Interviewer: The starting design is a 92-residue minibinder against the bacterial growth inhibitor PemK.

Target: MSKGRIVLVPFPFTDLSGQKVRPALILHVSRGEDCIVAFITSGVPKKKYPFDVRIKASSRNGLKLDSVIKIDKIATLQKKIVIGELGTLESVAMQAVDRAIRKLLQL

Starting binder: ESLRERLLRALRREYRKYVRSFRAEAAARGASPGKRREGLRRIRRSFRAERRDIRNGSEEFEEEFEEEEDLFLDFEAEWEYYFLYIARQILQ

Predicted starting complex, target first:
Amino acid sequence: MSKGRIVLVPFPFTDLSGQKVRPALILHVSRGEDCIVAFITSGVPKKKYPFDVRIKASSRNGLKLDSVIKIDKIATLQKKIVIGELGTLESVAMQAVDRAIRKLLQL
Amino acid sequence: ESLRERLLRALRREYRKYVRSFRAEAAARGASPGKRREGLRRIRRSFRAERRDIRNGSEEFEEEFEEEEDLFLDFEAEWEYYFLYIARQILQ
């Protein structure tokens, strides 16, 4: 697990009796128990939003559909809840993510 | 037909699809009866949980999408990722 990996995580609104999952991009892996992720949604809207990073599905990143990384949908998660790894985000896309993060945080 | 009703219909369609897919994959791998039961139980549990969320008006992800078609694509993709997870966890 490292920055730039695409992983499967549990969806936060599924009750305790069931589970569903979605892809997420690892933004930071702490030394402790936690990591920081940005959630990924399938489908690419016509309108371009300032914090959305559009990603084409590939064998390297492991996505099944063209998708959007939602940079404004960031969460801290325990490492142990990460279900598995799908792949690695391409370097050009990771650069776009970095720019979107700086813009989001006004850096 | 309301958005909630359309989501419930899509959910039933995904559930039936993934029960069939899980059974086919389990048969192809020669999975034990215990593994088959456990996988189907988890899929059924997740179906019931999502049905409850939709019925209770838990449509928070709807706000993420400008177009309803994008919402339904995301909904279907989430179930596909869930199936891959279940197959990996139970049938390996």

How does it sit?

Designer: Mainly through helices 2 and 4. Helix 2 meets the target from D15 to K20, while helix 4 reaches its strands around V21 and T41 and its loops at P45 and K64. All structures and outcomes here are computed, with no experiment behind them.

Interviewer: Consider R42->H with D53->P in the binder. Worth it?

Designer: Probably not; binding is predicted to fall. In helix 2, R42 only grazes target Q19, and D53 target F13 and T14, yet the mutant has no reliable placement. Proline may disrupt the helix, though neither replacement is tested alone.

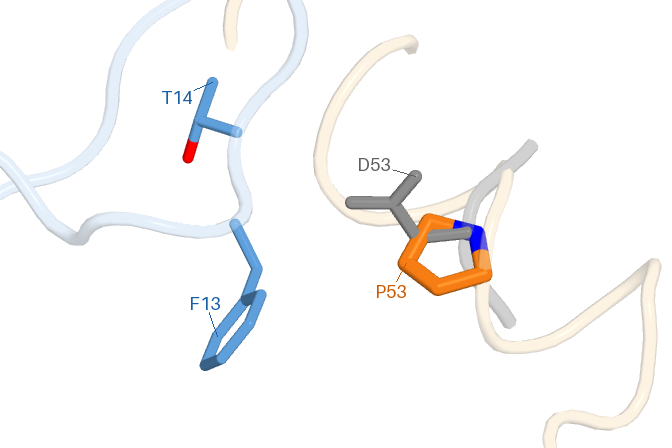
D53->P laid onto the earlier pose near target F13 and T14, with the old side chain gray, the new one orange and target residues blue. Only one of the repeated predictions is pictured each time, with dashes for its possible hydrogen bonds; only those that persist from model to model count as bonds in the text.

Interviewer: Does binding get worse or better with R45->E and E50->F?

Designer: Worse, the prediction says. Binder R45 hydrogen-bonds to the backbone of target S17, and E50, also in helix 2, forms a salt bridge with target K20. The mutant cannot be placed confidently, and losing either interaction could be responsible.

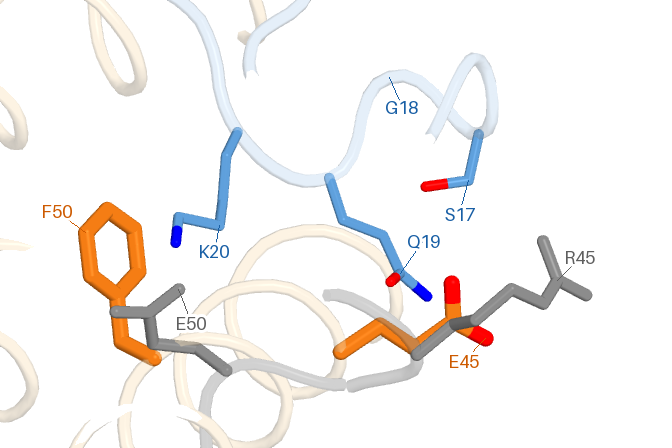
R45->E and E50->F beside target S17, G18, Q19 and K20.

Interviewer: Quick question: does E78->S make it bind better?

Designer: Yes, predicted binding rises sharply. In helix 4, E78 forms salt bridges with target K20 and R22; serine instead hydrogen-bonds to the backbone of target V21. Binder E64 also loses its bridge to target K73. Perhaps a small polar side chain fits this strand well enough to outweigh the lost charge pairs. This becomes the current lead.

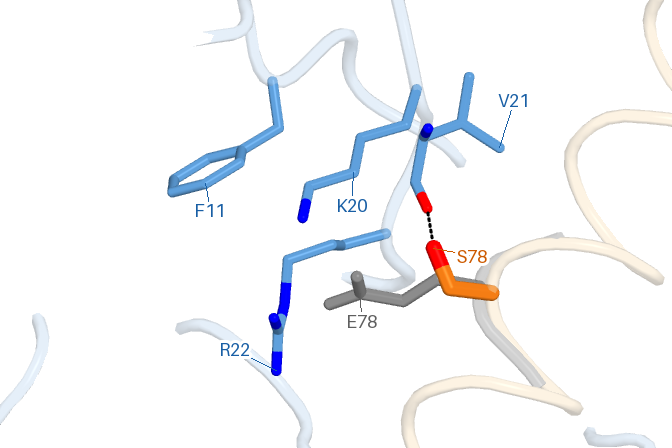
E78->S among target F11, K20, V21 and R22.

Interviewer: Do A49->T and E66->D improve binding?

Designer: No, they are predicted to be roughly neutral. Both positions begin with only glancing contacts. Threonine in helix 2 now rests on target G18, the loop aspartate hydrogen-bonds to target Y49, and binder E64 regains its bridge. These extra contacts bring no evident benefit, so neither replacement is kept.

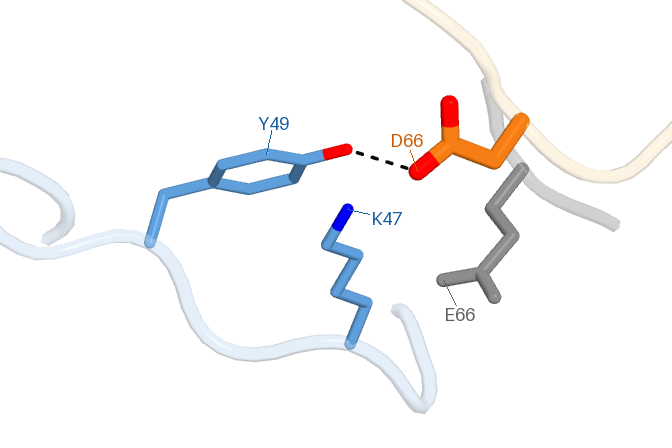
E66->D near target K47 and Y49.

Interviewer: Compared with the current lead, does the D70->I mutant have improved binding?

Designer: Yes, modelled binding improves. In helix 4, aspartate lies against target P45 alone, whereas isoleucine covers target G43, V44 and P45. A branched nonpolar side chain plausibly suits this uncharged stretch of loop. Binder E67 also settles against target P45 and K46, hydrogen-bonding to the latter's backbone. I70 joins S78 in the current lead.

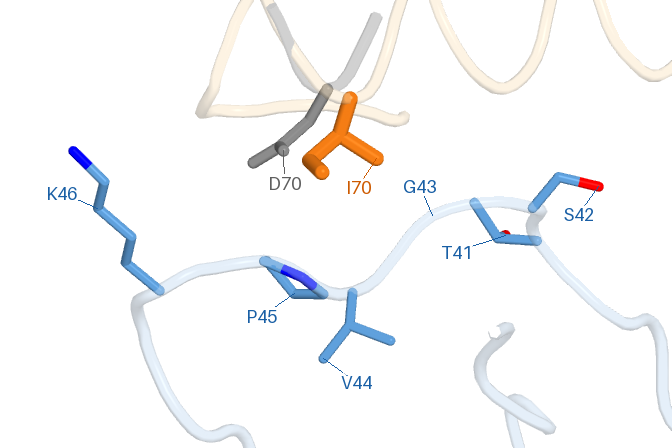
D70->I alongside target residues T41 through K46.

Interviewer: True or false: against the current lead, R52->N with L84->D changes binding very little.

Designer: False; binding is predicted to improve. In helix 2, R52 gives up a salt bridge with target D15, and asparagine finds no lasting contact. In helix 4, L84 leans on target K64, while aspartate forms a salt bridge with it. That pairing may explain the gain, but the replacements are not separated. Both are carried forward.

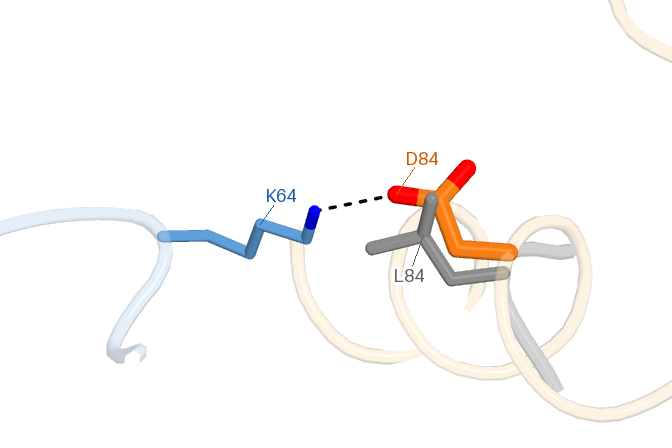
L84->D beside target K64.

Interviewer: Consider E50->K with D53->E. Worth it?

Designer: Probably not; a large fall in binding is predicted. Binder E50 pairs with target K20, and lysine trades that bridge for likely repulsion. Binder S46 also loses its hydrogen bond to the backbone of target Q19. Position 53 merely goes from no stable contact to brushing target G18.

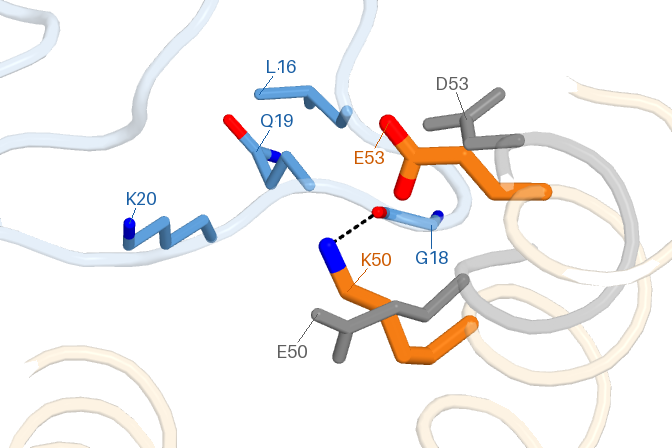
E50->K and D53->E near target L16, G18, Q19 and K20.

Interviewer: Is binding worse or better with E66->M?

Designer: Most likely neither, by the prediction. In the binder's loop, E66 has a salt bridge with target K47 and a hydrogen bond to target Y49. Methionine loses both and just skims target T41, suggesting those interactions are dispensable. The current lead stays.

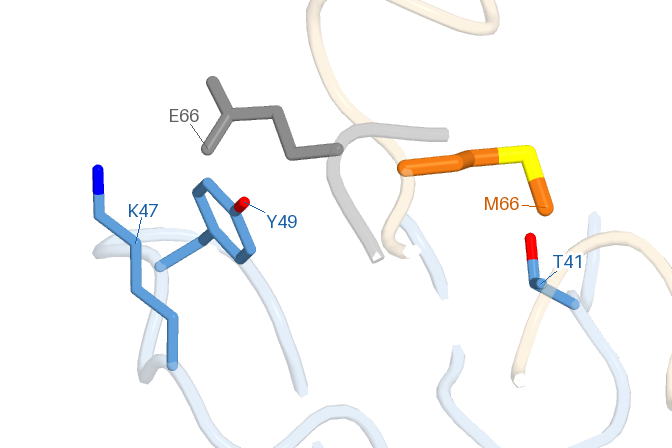
E66->M with target T41, K47 and Y49.

Interviewer: Briefly, does D74->L make it bind better?

Designer: No, it is expected to bind far worse. In helix 4, D74 sits against target T41 and hydrogen-bonds to the backbone of target S42. Leucine's side chain cannot make that bond, which may be why the mutant finds no convincing position.

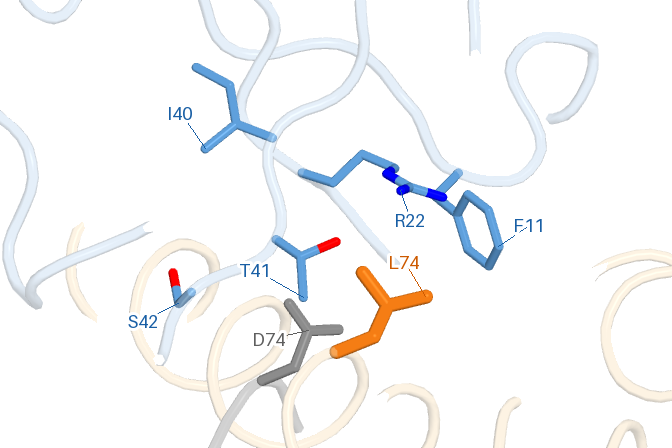
D74->L among target F11, R22, I40, T41 and S42.

Interviewer: Do E66->D and L73->Y improve binding?

Designer: No, predicted binding becomes much worse. In helix 4, L73 nestles against target L65, but tyrosine makes only faint contact there. Binder D66 loses the bridge to target K47 and scarcely reaches target Y49. Since E66->D is tolerated in an earlier mutant, I suspect tyrosine's bulk, though this pair cannot establish that.

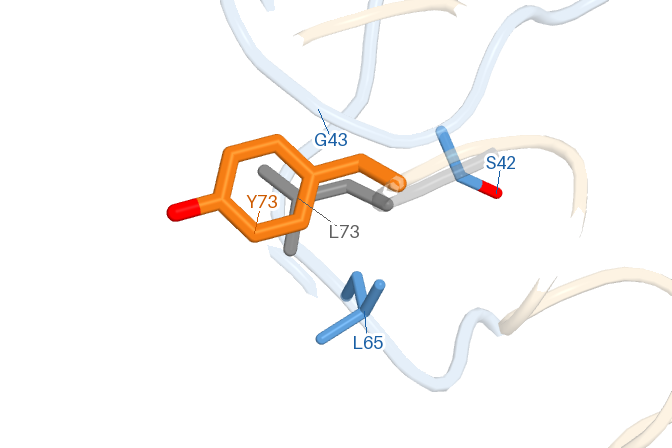
L73->Y near target S42, G43 and L65.

Interviewer: Against the current lead, does D53->I with E66->F give improved binding?

Designer: No, computed binding is on a par. Isoleucine reaches target P12, where D53 has no steady partner. Phenylalanine stays against target Y49 but gives up glutamate's hydrogen bond and salt bridge. The effects may be small or may cancel, and neither replacement is kept.

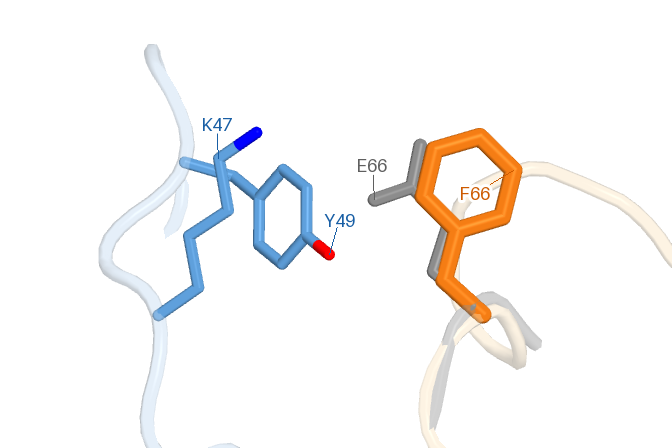
E66->F beside target K47 and Y49.

Interviewer: True or false: compared with the current lead, Y81->R changes binding very little.

Designer: False; predicted binding deteriorates badly. In helix 4, Y81 fits among target L8, P23, K64 and L86 and hydrogen-bonds to the backbone of that lysine. With arginine, no dependable binding arrangement emerges. A flexible, charged side chain probably cannot replace an aromatic ring in this largely nonpolar pocket.

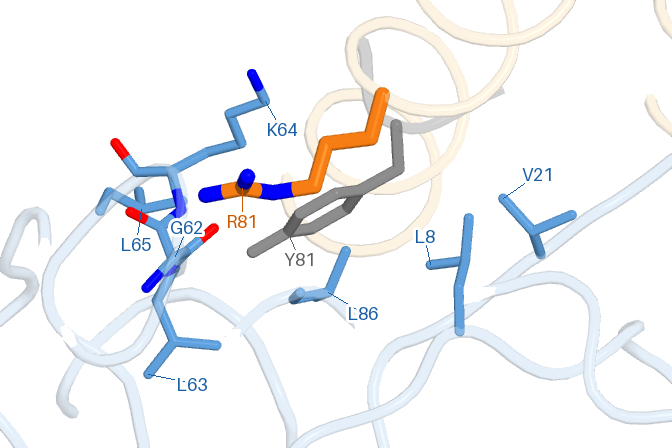
Y81->R laid onto the earlier pose, with target residues including L8, V21, K64 and L86.

Interviewer: What about E66->Y? Worth it?

Designer: Not for binding; no real change is expected. Tyrosine keeps contact with target Y49 but loses the hydrogen bond to it and the bridge to target K47. This loop position again looks tolerant, and the current lead retains glutamate.

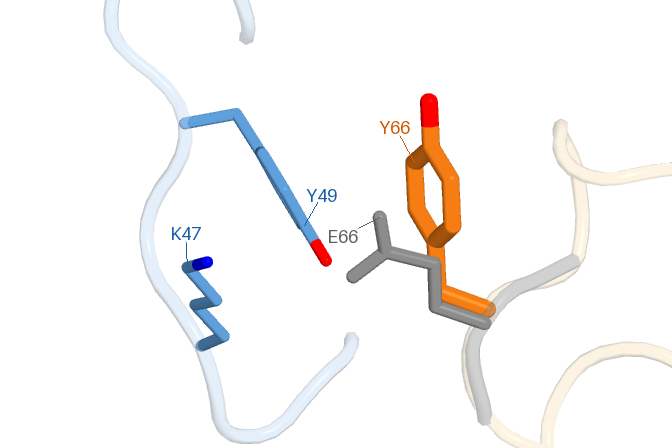
E66->Y next to target K47 and Y49.

Interviewer: Does binding get worse or better with I70->V?

Designer: Most likely neither; the predictions are similar. Valine still lies on target G43 and P45 but loses target V44, while binder L73 picks up target G43. The smaller branched side chain seems sufficient, but offers no reason to replace isoleucine.

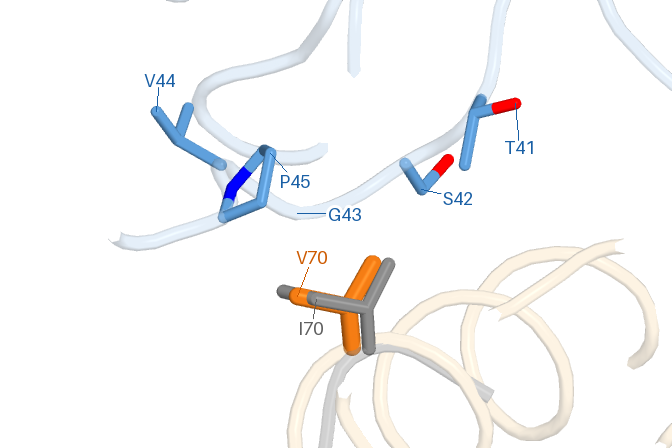
I70->V alongside target residues T41 through P45.

Interviewer: Quick question: does E67->K make it bind better?

Designer: No, modelled binding drops steeply. From the binder's loop, E67 rests on target P45 and K46 and hydrogen-bonds to the backbone of target K46 and K47. Lysine loses all this and only brushes target Y49. Its side chain cannot accept hydrogen bonds, and the target's lysines may repel it.

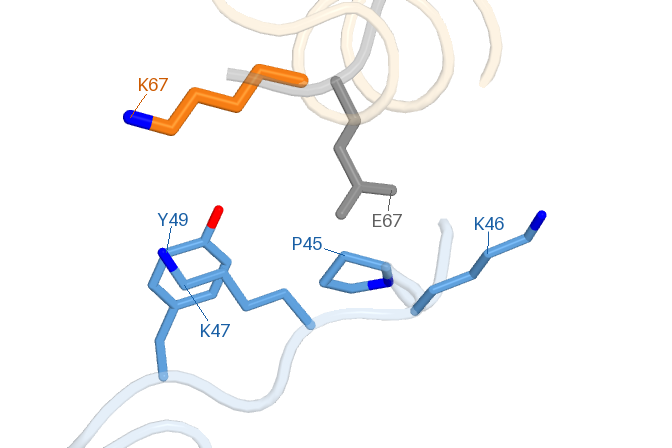
E67->K near target P45, K46, K47 and Y49.

Interviewer: Does I86->V improve binding?

Designer: No, the prediction is roughly neutral. In helix 4, isoleucine contacts target I83, while valine contacts target Q19 instead, and binder A49 gains target F13. Trimming this side chain appears harmless, and the current lead is unchanged.

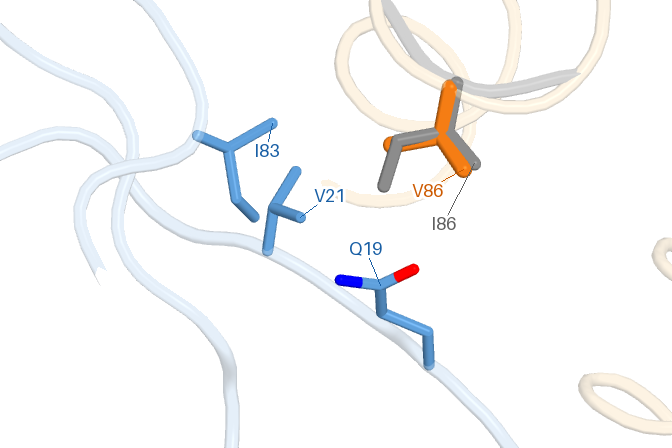
I86->V with target Q19, V21 and I83.

Interviewer: Compared with the current lead, does E50->K alone improve binding?

Designer: No, predicted binding declines greatly. The salt bridge with target K20 gives way to a marginal contact between like charges, and binder S46 again loses its hydrogen bond to target Q19. So this replacement is damaging even without D53->E. Binder Y85 also leaves target L8 and L86, but that happens in neutral mutants too.

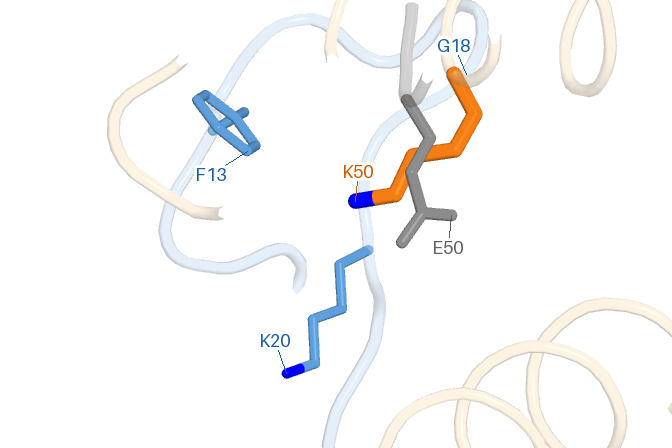
E50->K near target F13, G18 and K20.

Interviewer: Which design comes out best overall?

Designer: The one carrying E78->S, D70->I, R52->N and L84->D. Its interface is modelled with confidence, and it is predicted to bind far better than the start.

Final binder: ESLRERLLRALRREYRKYVRSFRAEAAARGASPGKRREGLRRIRRSFRAERNDIRNGSEEFEEEFEEEEILFLDFEASWEYYFDYIARQILQ

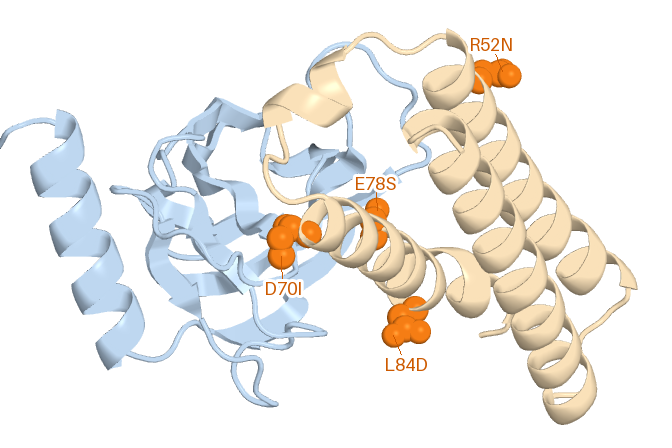
The final complex, with the target pale blue, the binder pale orange and side chains that differ from the start as orange spheres.

Interviewer: What does PemK want from a binder?

Designer: Along binder helix 4, the predictions favor a small polar serine at 78 against the backbone of target V21, aspartate at 74 for the backbone of target S42, and tyrosine at 81 in the pocket by target L8 and L86. Position 70 suits isoleucine or valine against target P45. Less certainly, since they are tested only in pairs, leucine suits 73, and aspartate at 84, facing target K64, does well alongside asparagine at 52.

Elsewhere, they favor glutamate at binder 50, opposite target K20, and at binder 67, beside target K46 and K47. Binder 66 tolerates varied side chains, and 86 accepts valine. They argue against lysine at 50 or 67, arginine at 81, leucine at 74, and possibly tyrosine at 73 or proline in helix 2. Salt bridges alone are a poor guide: the one from binder 66 appears expendable, and predicted binding is much stronger when serine replaces the bridging glutamate at 78.